# Designing a minibinder for a bacterial FHA domain

The starting design is a 63-residue minibinder that lays its first β-strand alongside a strand of the target, an FHA domain-containing protein from Microbacteriaceae. The structures and binding effects here may be plausible, but all are computed rather than measured.

Target: MSDSAPEPAPEPAPERVEIPQPSFMLTLDSGESLEVSANGLVGRMPQPAAGERFAHLVIVTDPSRSVSKTHLEFGFDGEQLWVLDRNSGNGSIIRESGKIPRRADPGRKYIVPRGTRIDMGATHLLID

Starting design: QEYPTYIILANTKNGPKSARIDPYPDSYDVKYGNEPEKKFKSKKELIKFLREKGFDEYADYIQ

This is the structural model for those sequences.
Amino acid sequence: MSDSAPEPAPEPAPERVEIPQPSFMLTLDSGESLEVSANGLVGRMPQPAAGERFAHLVIVTDPSRSVSKTHLEFGFDGEQLWVLDRNSGNGSIIRESGKIPRRADPGRKYIVPRGTRIDMGATHLLID
Amino acid sequence: QEYPTYIILANTKNGPKSARIDPYPDSYDVKYGNEPEKKFKSKKELIKFLREKGFDEYADYIQ
Repeated sequence: MSDSAPEPAPEPAPERVEIPQPSFMLTLDSGESLEVSANGLVGRMPQPAAGERFAHLVIVTDPSRSVSKTHLEFGFDGEQLWVLDRNSGNGSIIRESGKIPRRADPGRKYIVPRGTRIDMGATHLLID
Repeated sequence: QEYPTYIILANTKNGPKSARIDPYPDSYDVKYGNEPEKKFKSKKELIKFLREKGFDEYADYIQ
């Protein structure tokens, strides 16, 4: 028998409460930016796998074709953003301020703070 | 709360552009660059708009 903490009683339904969704600003190296607040994919032509659902499909133009069609996945763990390399051809390099850059293991979620840069071949995303 | 959104970040023939596309049951709400938001009643109208703005490959991707 697990000794889990008691589940709290449900709160009454709020009359008009809208809870702000956490959001991050993704900025491409060209300077174009967008606000994201739910899970998504990034790539040249991102395609969810069968049965997957994503709120955001972020399409980037990459003339060098160094960005994979489906390159990076992102989502939220509470208020924190995570990124995940979708087994891309050139990989994803995570550059956190004050840390040594690291290449993401494909399929592994990495929590990334604001100020992080993600390199995807010849293109990058800044996370704010 | 927002529903599924397509977001396009692209270098176009007219410079870097972004488009946010929010599909709803009765419309596709599109914010293109600094232009006022547009509402399209059908996917056909959305695709025509995307092709006019130079997003041909992405228009093909959507349908």

The binder's T5, I7 and L9 make backbone hydrogen bonds along target residues A55, L57, I59 and T61. On that same binder strand, Y6 rests on the target's L57, I7 on its L34 and H56, and L9 on its L28, E32 and L34. From strand 2, the binder's P16 and S18 meet the target's E32. From helix 2, its Y58 covers the target's I59, and its Y61 lies against the target's M45 and P46.

## The paired strand and the residues around it

The first step is L9F, in strand 1, and its predicted affinity far exceeds that of the starting design. The ring keeps leucine's contacts and also reaches the target's S33 and V58, while the backbone adds a hydrogen bond to target T61. The binder's P16 eases away from target E32. In this setting, the larger side chain probably covers the mostly hydrophobic patch more fully. F9 is carried forward.

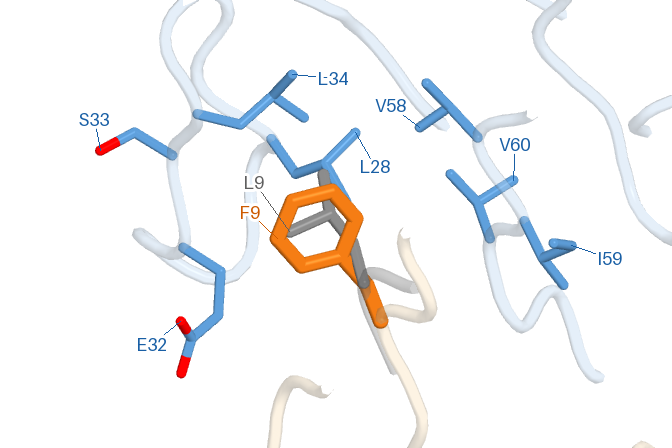
L9F beside target L28, E32, L34 and V58, with the old side chain gray, the new one orange and target residues blue. Each close-up shows one of several predicted models, with close polar atoms joined by dashes; the text follows the consensus of the predictions, so the two can differ.

Next come T5S, Y6F and N11E, all in strand 1, and the computed verdict is strongly detrimental. The variant has no reliable placement on the target. Before, T5 pairs with target A55 and L57, Y6 leans on L57, and N11 grazes T61. Serine favors strands less than threonine does, which might matter, but the three effects cannot be separated.

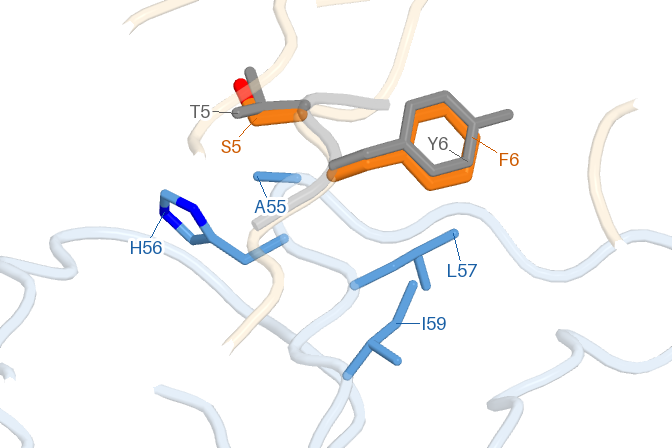
T5S and Y6F near target A55, H56, L57 and I59.

With P16E, in strand 2, predicted engagement fades sharply. Proline brushes the target's E32, whereas glutamate finds no lasting partner, and the binder's I7 and F9 lose touch with target H56 and S33, respectively. Proline's rigidity may help shape this part of the binder.

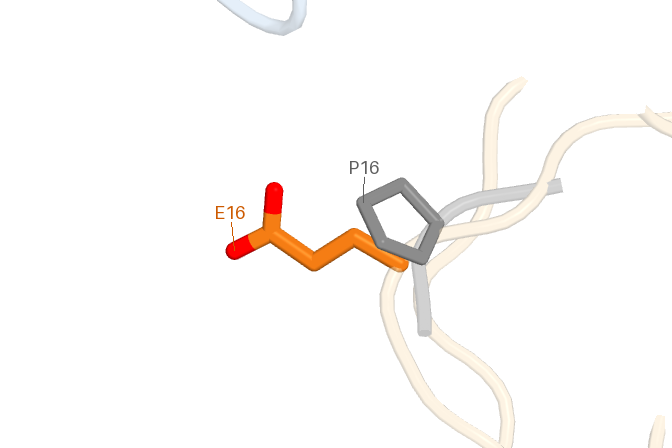
P16E, with no target residue close enough to be drawn.

A10P and Y58F together give a predicted affinity far below that of the best design so far. In helix 2, F58 still covers the target's I59 but lacks the hydroxyl that bonded to its T61. In strand 1, P10 only skims the target, much as alanine did, and proline has no backbone NH to offer a sheet. Either could be costly.

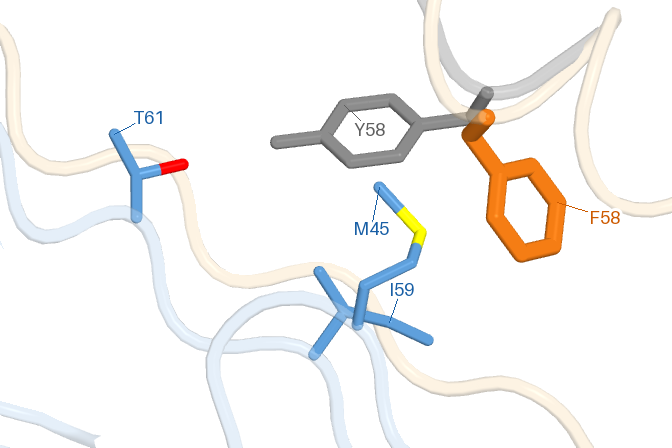
Y58F with target M45, I59 and T61.

The following step combines I7V, F9Y and Y61L, and the modelled effect is severely detrimental. No dependable pose emerges. Valine shortens the side chain on target L34, tyrosine brings a hydroxyl toward target L28 and V58, and leucine cannot make the binder Y61's hydrogen bond to the target's P46 backbone. Any of these might contribute.

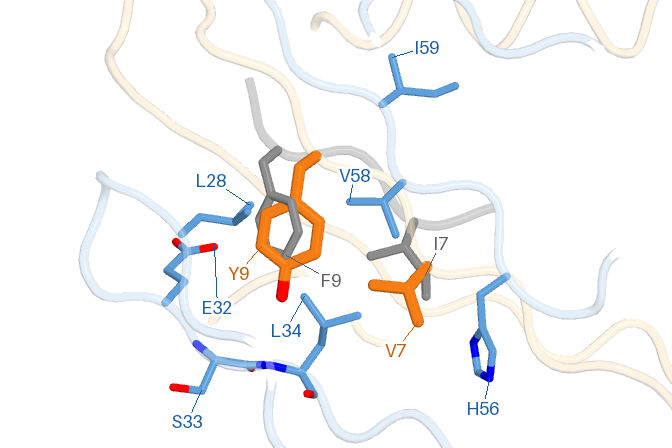
F9Y and I7V among target L28, L34, H56 and V58.

With N11K, Y24K and P25K, engagement is predicted to intensify. Where N11 only grazed the target's T61, K11 makes a backbone hydrogen bond to it. Binder positions 24 and 25 lie in a loop, with no steady contact before or after. Added positive charge may suit this acidic target, though no single mutation can take the credit. All three are kept.

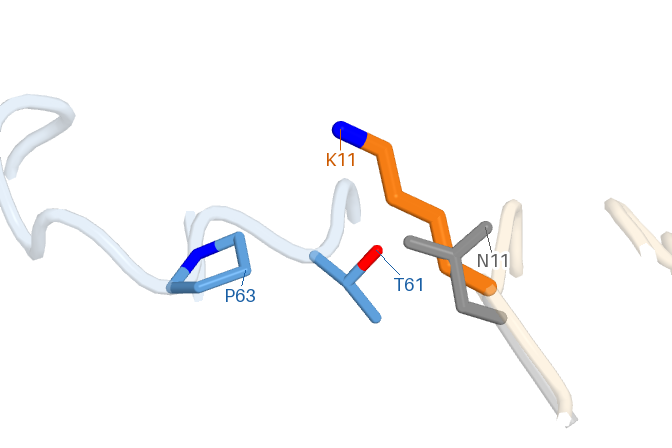
N11K next to target T61 and P63.

## Side chains facing the target's L28 and L57

Y6I, F9L and A19I together yield a predicted affinity that trails the best design so far. I6 only skims target L57, where tyrosine sat firmly, and L9 gives up the ring's contacts with target S33 and L34. The binder's position 19, in strand 2, stays clear of the target. Thinner packing is a plausible cause.

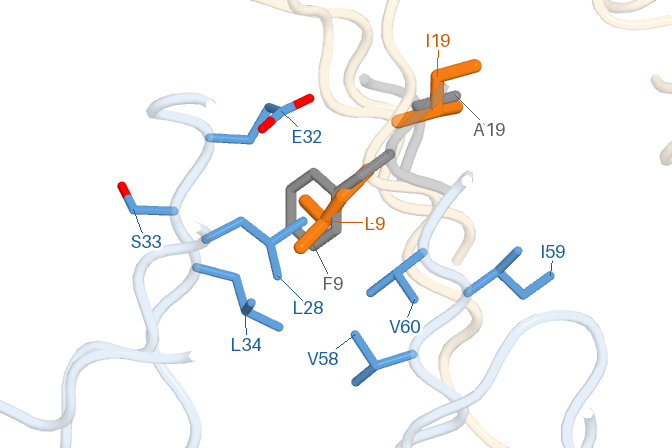
F9L and A19I, with target L28, E32, L34 and V58.

For Y6F with E57P, the computed verdict is heavily detrimental. F6 rests on the target's L57 just as tyrosine does, and the binder's position 57 loses only a glancing touch on target M45. The contacts explain little, but a proline could distort helix 2.

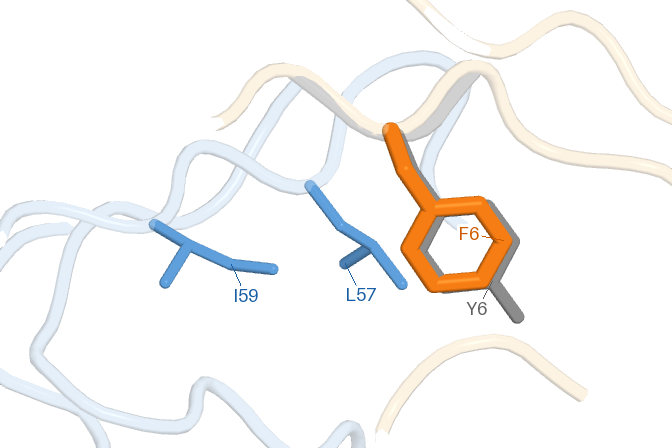
Y6F against target L57 and I59.

With F9L alone, predicted engagement fades. Leucine keeps the backbone hydrogen bonds and most of the packing but no longer reaches the target's S33. This mirrors the first step, so F9 stays.

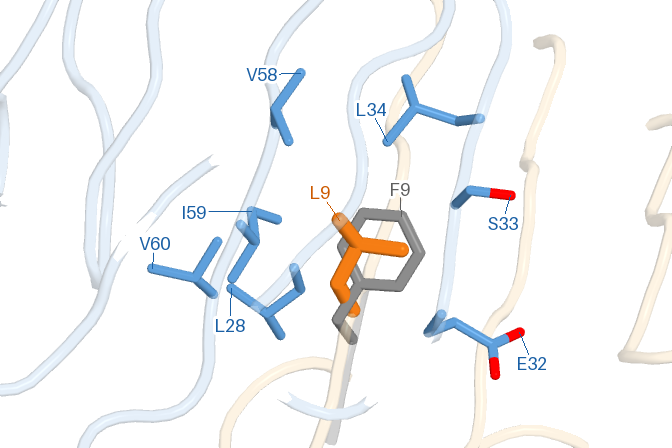
F9L near target L28, S33, L34 and V58.

The predicted affinity with Y6I alone roughly equals that of the best design so far. Isoleucine takes over the packing on target L57, suggesting that a ring is dispensable in this background. The binder's Y61 shifts too, leaving target P46 and I59 and hydrogen bonding to Q47. With no gain, Y6 remains.

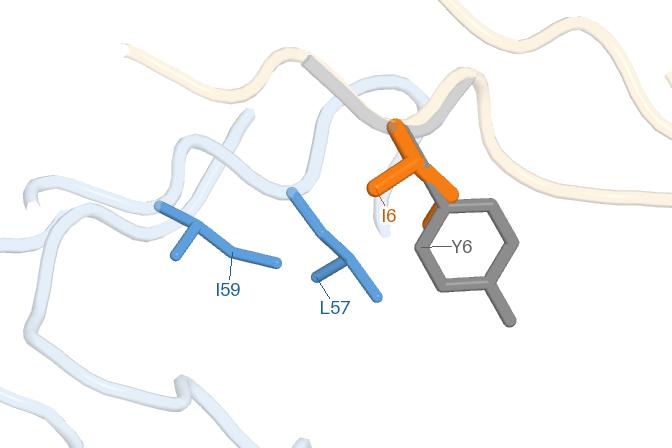
Y6I beside target L57 and I59.

Pairing F9L with D56E earns a computed verdict of beneficial. L9 keeps its backbone bonds but now packs only on target L28 and V58, while the binder's A10 settles against target T61. Since F9L alone was unfavorable, the gain points to D56E, at least alongside leucine. This helix 2 position has no steady target contact in either form, so the effect may be indirect, perhaps through glutamate's greater preference for helices. Both mutations are carried forward.

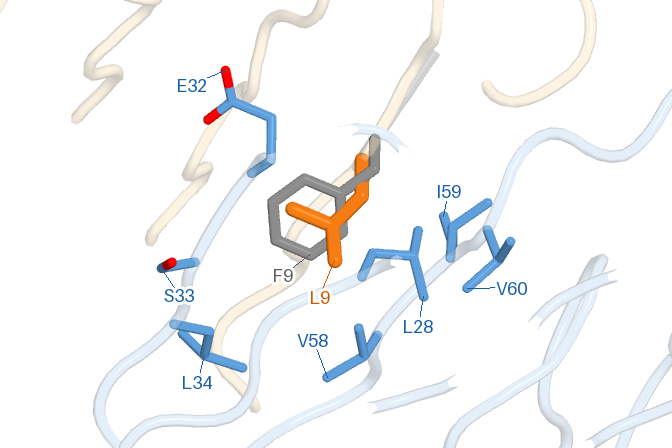
F9L with target L28, V58 and their neighbors.

## The ends of strand 1 and the neighboring strand

With P4F and L9Y, predicted engagement falls steeply, and the binder cannot be placed with confidence. P4, in the loop before strand 1, had been resting on target L57, and L9 on target L28 and V58. Tyrosine at position 9 again accompanies an uncertain pose, perhaps because its hydroxyl suits that patch poorly, but it is never tested alone.

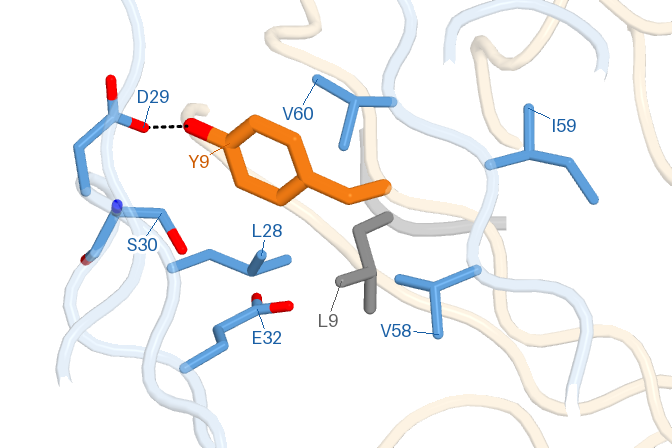
L9Y near target L28, S30, E32 and V58.

Y6I is tried on the updated design, and its predicted affinity falls far short of the best design so far. Isoleucine still packs on the target's L57, so the contacts do not explain the drop. The same mutation was neutral before F9L and D56E, which suggests that its cost depends on the rest of the binder.

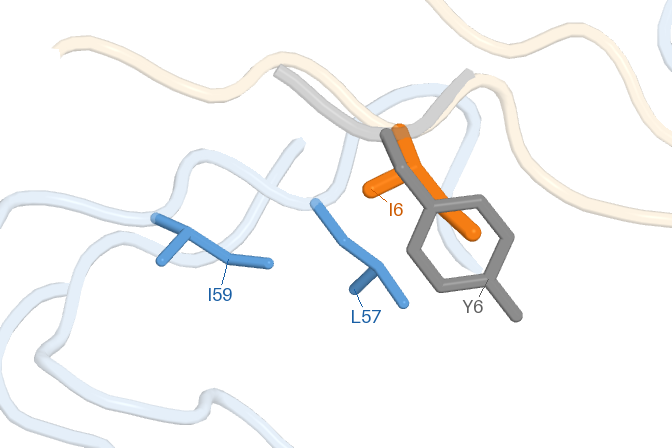
Y6I with target L57 and I59.

For P4D, Y6F and K17G, the modelled verdict is strongly detrimental. D4 trades proline's packing on target L57 for a backbone hydrogen bond with target A55. F6 stays on target L57, G17 keeps lysine's backbone bond to target E32, and the binder's L9 slips off target V58. Lost packing or a more flexible strand 2 could be responsible.

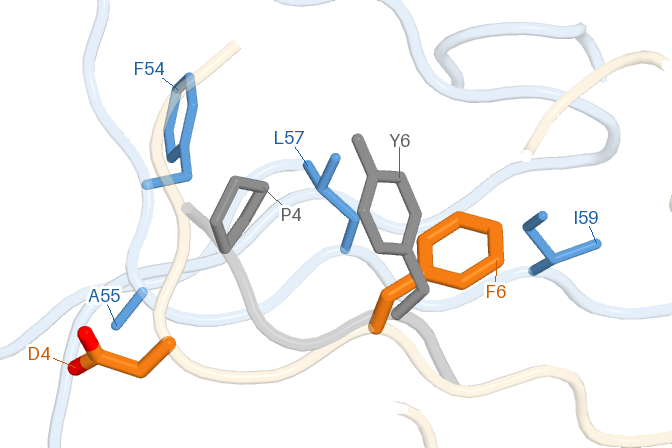
P4D and Y6F near target F54, A55, L57 and I59.

With P16K, predicted engagement weakens greatly. Proline here lies against target S30 and E32, while lysine keeps only S30, and the binder's Y61 loses its packing on target P46 and I59. Both charges have now fared badly at this position, so proline's shape probably matters more than electrostatics.

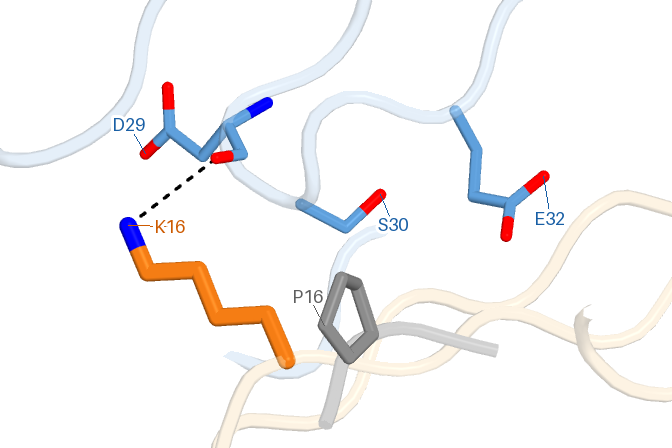
P16K beside target D29, S30 and E32.

Q1M, I8K and L9R together give a predicted affinity far below that of the best design so far, with no trustworthy pose. Q1 only brushed target R53, but I8 lay on target I59, and L9 on target L28 and V58. Placing charges against these hydrophobic residues is a likely, though unisolated, cause.

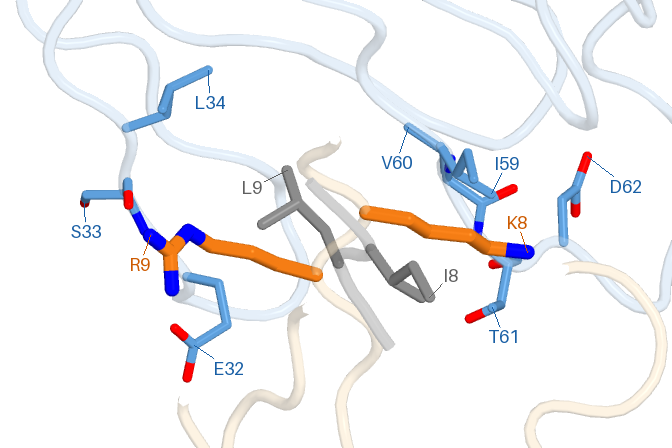
L9R and I8K, laid onto the earlier design's pose, near target E32, L34, I59 and T61.

## What this target wants from a binder

The best design overall carries N11K, Y24K, P25K and D56E, with position 9 back to leucine. It has a confidently modelled interface and is predicted to bind far better than the start.

Final design: QEYPTYIILAKTKNGPKSARIDPKKDSYDVKYGNEPEKKFKSKKELIKFLREKGFEEYADYIQ

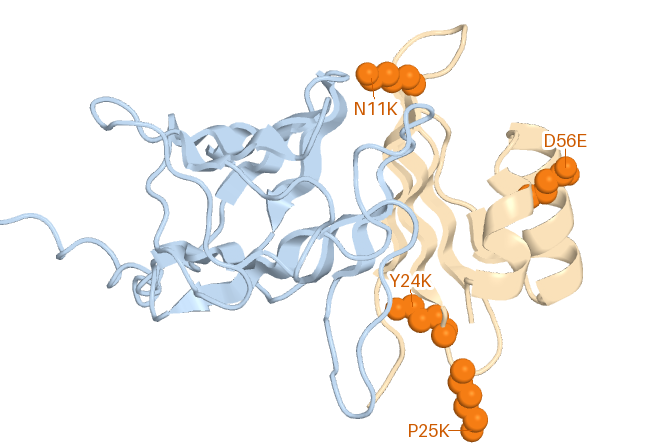
The final complex, with the target pale blue, the binder pale orange and side chains that differ from the start as orange spheres.

The predictions favor a binder strand whose positions 5, 7, 9 and 11 make backbone hydrogen bonds along the target from A55 to T61. They favor hydrophobic cover along that strand: P4 and Y6 on target L57, I7 on target L34, and I8 on target I59. Position 9, facing target L28 and V58, suits phenylalanine or leucine. Phenylalanine does better alongside D56, and only leucine is tried with E56.

Beyond the strand, the favored design keeps P16 against target S30 and E32, and tyrosines at 58 and 61 over target M45 and I59, with Y61 also bonding to the target's P46 backbone. The lysines at 11, 24 and 25 help as a group, and E56 appears to help without a steady target contact.

The predictions argue against either charge at binder position 16, and against isoleucine at 6 once L9 and E56 are in place. More tentatively, since these mutations come only in combinations, they disfavor charges at 8 and 9, tyrosine at 9, phenylalanine at 6, replacing P4, and new prolines in strand 1 or helix 2.